Side-chain choices for a minibinder on a polar surface

A surface rich in charged and polar groups poses a chemical problem: water already suits those groups, so a binder must compensate for whatever water it displaces. The site studied here, on the Dipeptidylpeptidase IV N-terminal domain-containing protein from a Chloroflexota bacterium, mixed such groups with scattered aromatic rings across its loops and strands. All structures and outcomes were computed rather than measured, so each verdict on binding is a prediction resting on the score of a modeled interface.

The target sequence was: MELISAENGMSPTWSPDGQQIAFLSNRAEGWDLYTMPAGGGEATRLTSGATADDPAWSTDGRWIALERNHRIEAVSPDGKERKVLVEEASHPTWSPTNQLAFARNCDLYVREPDGNERLMLRDADQPHWSADGRTIVFTRRGIWELDVDSGDLRQRTQSPSDESPCIQFDGDIVFIRHGQLMIIHQDGAMTDISYHPSPAGAPDPHPLEIDTVAYQLHDGGNWDIVTASLEHGNVRKLTRATWTSWNARL

The starting binder, a helical minibinder of 68 residues, was: MRYVREAYEELSETFKIQFKDDFEKFIEFLQKNKDSYEKVDKYMAEAMKKLGRYIVKRLYRGFKRDIK

Predicted structure:
């Protein structure tokens, strides 16, 4: 049985300057939003009331969007401001121009900075907007790309098990397949880049370092936030720091 | 509850074993209460306490597709 009351960390999102990570934790009863330094350390609680989900830091750094009670809300990183952005929505992701893409009823919508909402694409979930604003990746029984300007679609994978895609600023896509961290390159080459046997989830690419990703890792019954090198691994746990490397005696 | 069942079958064996005895009860509850956000939200919150957020969120994503 999983220790549900134990501290967990899930769903990381980088601040745009790469200095902080926002994430979900149940350390204070129920799931709420926290921030911490990118290297780990003391976490600051930003929400209360439990039920926070799917955080996404805006590219201008002013807002962290999250789902709560079937709405997407935004909270400022200092915790002092909050507002509702859209109703009946999930999985927020920001463009570099302050547009917000989201899922509503398993369809992809976009909210413009003036608040106007429009349906962008049917049958699309878990969207992630590229840093240059030109591409949204999403799930539709596999991973797909949408060219925002033309509306053209490209299917990149076919497995219905593929989830949680995120697109790096060089165009490579990181995603999860059966709990493993995967990457598919623009030329179609695909590799398993998990450097561990434990399940991974919810990857988010570093905004400034192409080789760095944050994700959640299942470690002995709990989920932790980690960072890793896509090329070399070097997995580093940021939550519930592994205390005990010195005391590991034979 | 086709998509909920698909989501369950895509879980790793470890997670499937953990939820095996409760899965049909989960399906039955969702079928009966699919029109009530309040009842479903409360049920999911209770299920998260027992089964963990990871399992419940994957099944819930399937459920949202089933009721569309």

Each round made one mutation in the baseline, the best design up to that point, and was judged against it.

Round 1 tested D41N in helix 3 of the binder, where the aspartate lay against target H70 and hydrogen-bonded to it. The variant was far inferior by the score and was dropped. No reliable bound arrangement emerged, leaving the new contacts unknown. Asparagine keeps the size of aspartate but replaces its carboxylate with a neutral amide, so the charge or the hydrogen-bond accepting ability probably mattered.

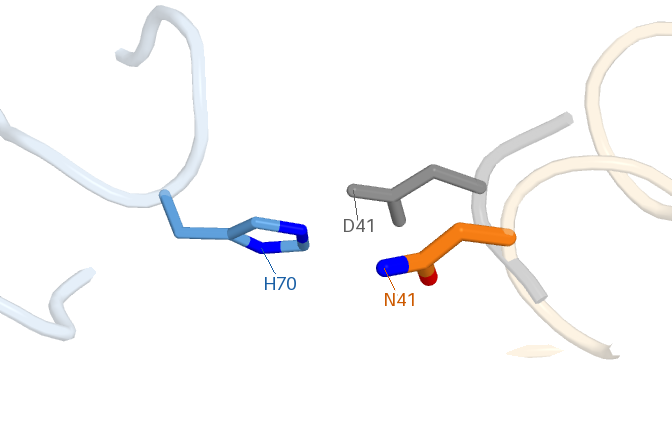
D41N beside target H70, with the old side chain in gray, the new one in orange and the target residue in blue. Each close-up shows one of several predicted models, with close polar atoms joined by dashes; only those that persist from model to model count as bonds in the text.

Round 2 made M48Q, also in helix 3, replacing a methionine that had no consistent contact with the target. The score hardly moved, and the baseline stood. Glutamine only grazed target W31, apparently too lightly to matter.

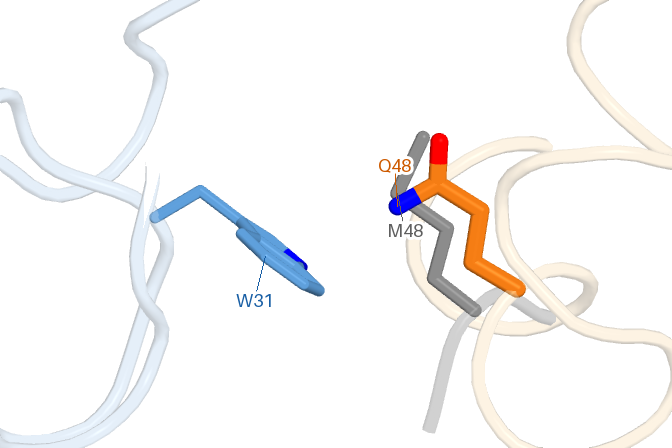
M48Q, shown with target W31.

In round 3, K64L replaced a helix 4 lysine that hydrogen-bonded to target S90. By the score, the result was far inferior, and lysine stayed. The variant could not be placed on the target with confidence. Leucine's side chain has neither a charge nor a hydrogen-bond donor, which may have suited this polar neighborhood poorly.

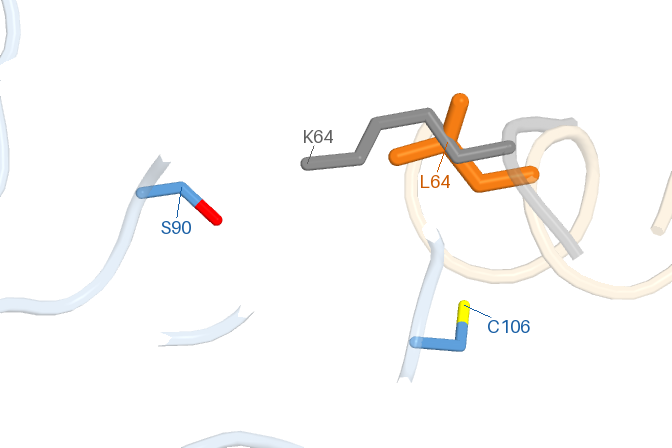
K64L, shown with target S90 and C106.

Round 4 turned to helix 1 with E10D. The glutamate had rested on target S161 and formed a hydrogen bond with it. Aspartate proved superior by the score and entered the baseline. It kept the hydrogen bond without the packing, while the distant binder residue K68 gained contact with target C106, including a hydrogen bond to its backbone. Shortening the side chain by a methylene group may have let the whole binder settle differently.

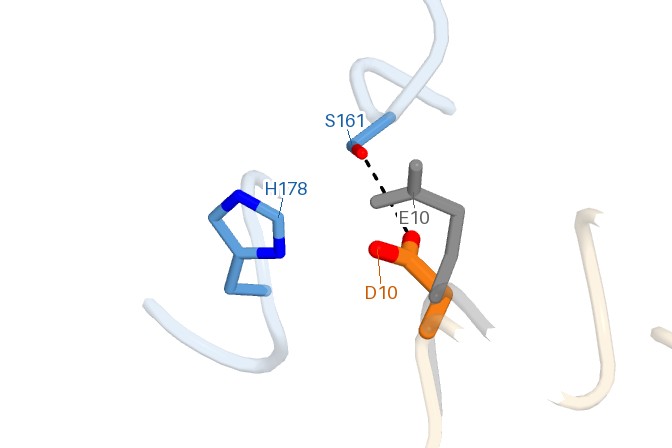
E10D, shown with target S161 and H178.

Round 5 tried K64G, removing the side chain that bonded to target S90. This design scored as far inferior and was discarded. Its placement on the target was uncertain. Glycine can destabilize a helix, but helix-friendly leucine had also fared badly, so loss of the long, positively charged side chain was the simpler explanation.

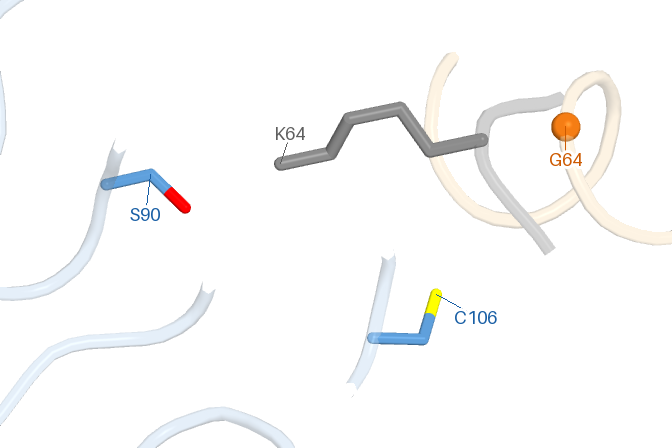
K64G, shown with target S90 and C106.

Round 6 applied D10N to the aspartate that hydrogen-bonded to target S161. The two designs were about level by the score, so D10 remained. Asparagine leaned on S161 and hydrogen-bonded to the backbone of target P160, while its own backbone bonded to target H178. Elsewhere, binder R58 gained packing with target E163, and binder K68 lost its hydrogen bond to target C106. With aspartate and asparagine comparable and glutamate behind, length seemed more important here than charge.

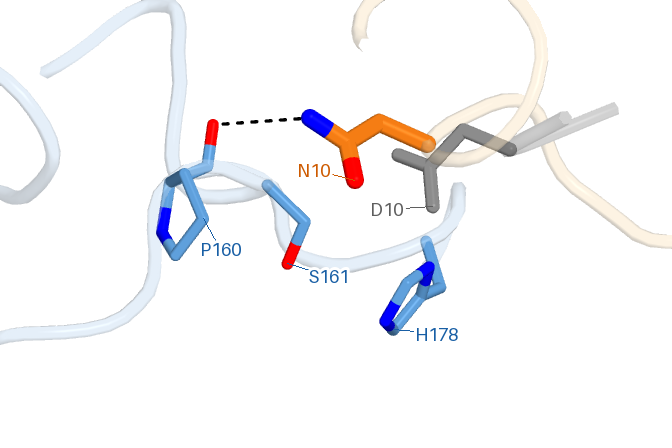
D10N, shown with target P160, S161 and H178.

In round 7, D41L replaced the aspartate that touched and hydrogen-bonded to target H70. The score marked it far inferior, and the baseline held. There was no dependable model of the complex to inspect. Neither an amide nor a hydrocarbon had substituted for the acid, strengthening the inference that H70 favored a carboxylate partner.

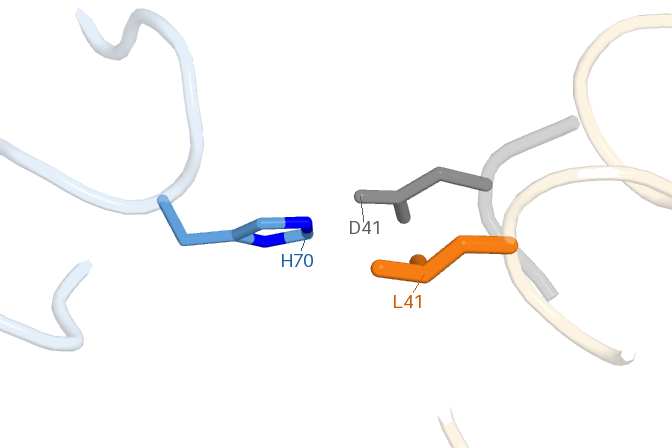
D41L, shown with target H70.

Round 8 introduced R61Y in helix 4, where the arginine lay against target Q126 and formed a salt bridge with target E163. Tyrosine was far inferior by the score and was not kept. The prediction gave no trustworthy position for the binder. A rigid, neutral ring cannot reproduce arginine's flexible reach or its pairing with an acid, which likely explained the loss.

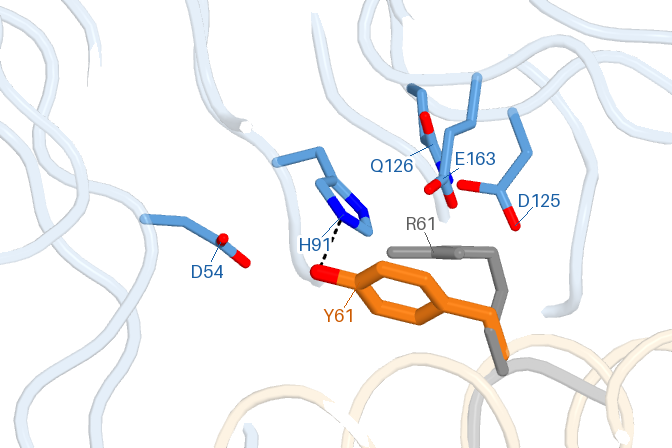
R61Y, shown with target D54, H91, D125, Q126 and E163.

Round 9 made M48E at the methionine that lacked a regular target partner. This variant was superior by the score and became the baseline. Glutamate merely brushed target W31, but binder Y54 gained a hydrogen bond to target E163. Since the similarly shaped glutamine had made little difference on an earlier baseline, the negative charge may have helped indirectly. The local contact alone did not explain the gain.

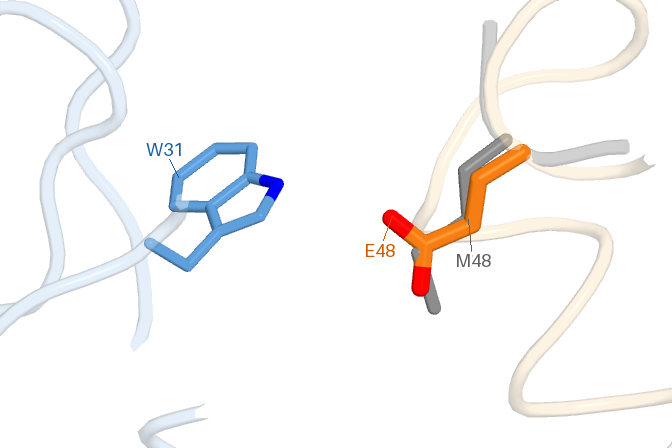
M48E, shown with target W31.

Round 10 tested R53L in helix 4. The arginine had packed against target M10 and W31, hydrogen-bonded to the backbone of target A52 and formed a salt bridge with target D53. The mutation left the design inferior by the score, so arginine was retained. Leucine preserved the packing but neither polar interaction. Binder Y54 also lost its bond to target E163, although binder D10 and Y60 gained packing with target S161 and H70, respectively. Leucine apparently replaced arginine's hydrocarbon stem but could not do the work of its charged tip.

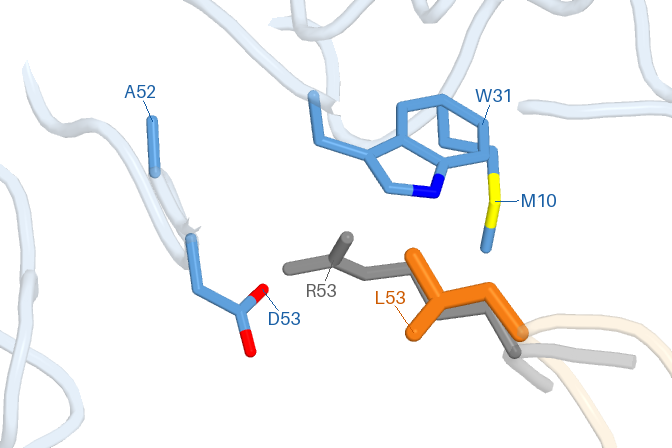
R53L, shown with target M10, W31, A52 and D53.

In round 11, E6Y changed a helix 1 glutamate that formed a salt bridge with target R141. An inferior score followed, and E6 stayed. Tyrosine made only marginal contact with R141. A close approach between the like charges of binder R65 and target R141 also disappeared, but that relief seemingly did not repay the lost salt bridge.

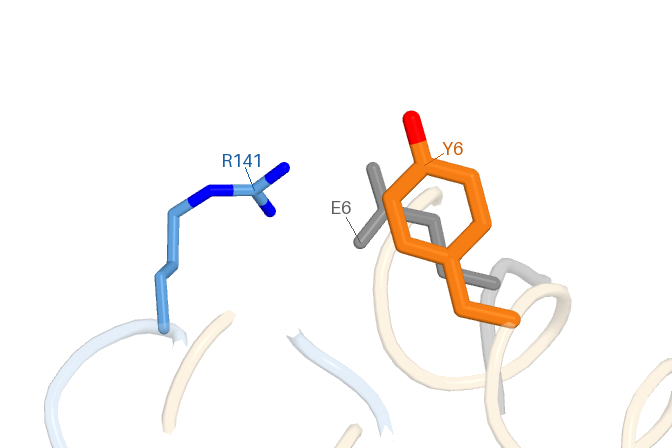
E6Y, shown with target R141.

Round 12 made A47L in helix 3, at an alanine with no persistent target contact. By the score, leucine was superior, and it was carried forward. It made no lasting contact either, so the interface offered no explanation. A larger nonpolar side chain might have improved packing within the binder, though this was conjecture.

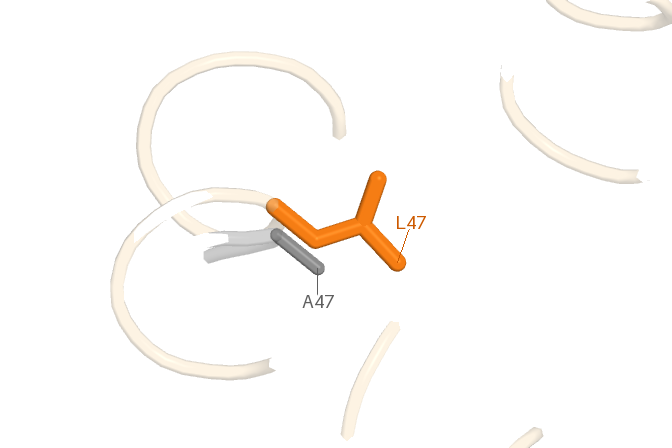
A47L, with no target residue near enough to be drawn.

Round 13 placed Q18D in a binder loop, where the glutamine had no stable contact with the target. The variant was far superior by the score and took over as the baseline. Aspartate likewise found no steady partner, but the binder shifted on the target. Binder R2 and Y3 now lay against target R141, and binder E6 against target P160. In exchange, binder D10 lost its hydrogen bond to target S161, and binder K57 lost its packing with target D53 and its salt bridge with target D54. Aspartate may have altered the loop's shape or the binder's charge distribution, acting through overall placement.

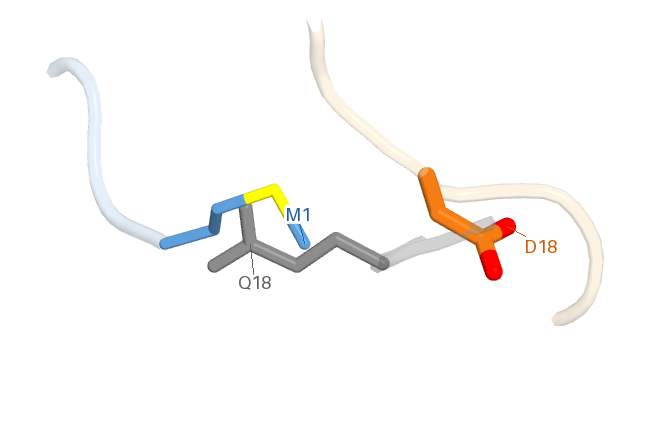
Q18D, shown with target M1.

Round 14 tried Y37L in helix 3. The tyrosine had packed against target H70 and E88 and hydrogen-bonded to E88. The score was essentially unchanged, and Y37 was left in place. Leucine kept only the H70 contact, suggesting that the interaction with E88 added little, perhaps because water could serve that acid equally well.

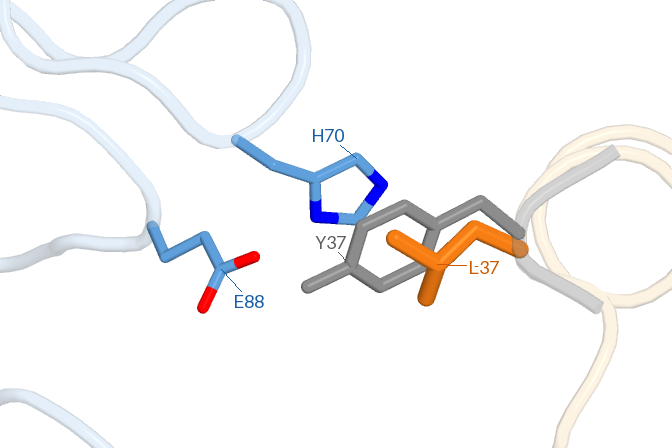
Y37L, shown with target H70 and E88.

Round 15 made K64R, at a lysine that by then only skimmed target C106. Arginine was comparable by the score, and the baseline kept lysine. The new side chain lightly touched target N105 and C106. Set beside leucine and glycine, which were tested on earlier baselines, it suggested that a long, basic side chain mattered more than any particular hydrogen bond.

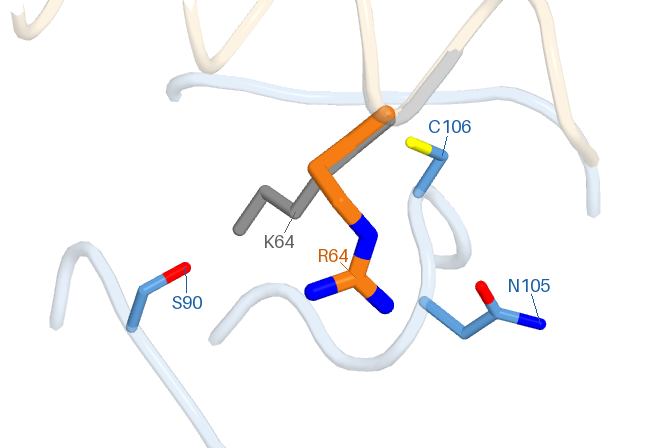
K64R, shown with target S90, N105 and C106.

The best design overall came from round 13 and carried E10D, Q18D, A47L and M48E. It was far superior to the start by the score, and its interface was predicted with confidence.

Its sequence was: MRYVREAYEDLSETFKIDFKDDFEKFIEFLQKNKDSYEKVDKYMAELEKKLGRYIVKRLYRGFKRDIK

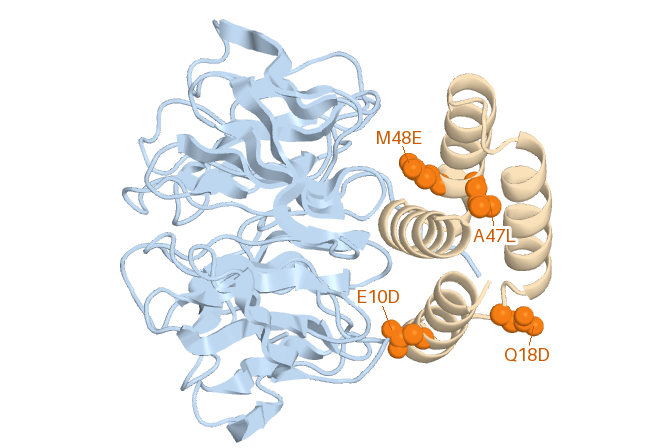
The whole final complex, with the target in pale blue, the binder in pale orange and the side chains that differ from the start as orange spheres.

For this target, the predictions favored a basic face on binder helix 4. In the final model, binder R53 and K57 paired with target D53, binder R58 and R61 with target E163, and the terminal binder K68 with target D107. Mutations supported arginine at positions 53 and 61, and lysine or arginine at 64. On the other helices, the predictions favored glutamate at 6 opposite target R141, aspartate at 41 against target H70, and a short polar residue at 10, which finally bonded to target H178. Either tyrosine or leucine served at 37. Binder F15 and Y54 supplied aromatic packing around target W223, although neither was varied.

Away from the main contacts, the predictions favored aspartate at binder position 18, leucine at 47 and glutamate at 48, for reasons that remained uncertain. They argued against the longer glutamate at 10 and, above all, against trading the charged side chains at 6, 41, 53, 61 and 64 for the neutral ones tried, with the heaviest penalties at 41, 61 and 64.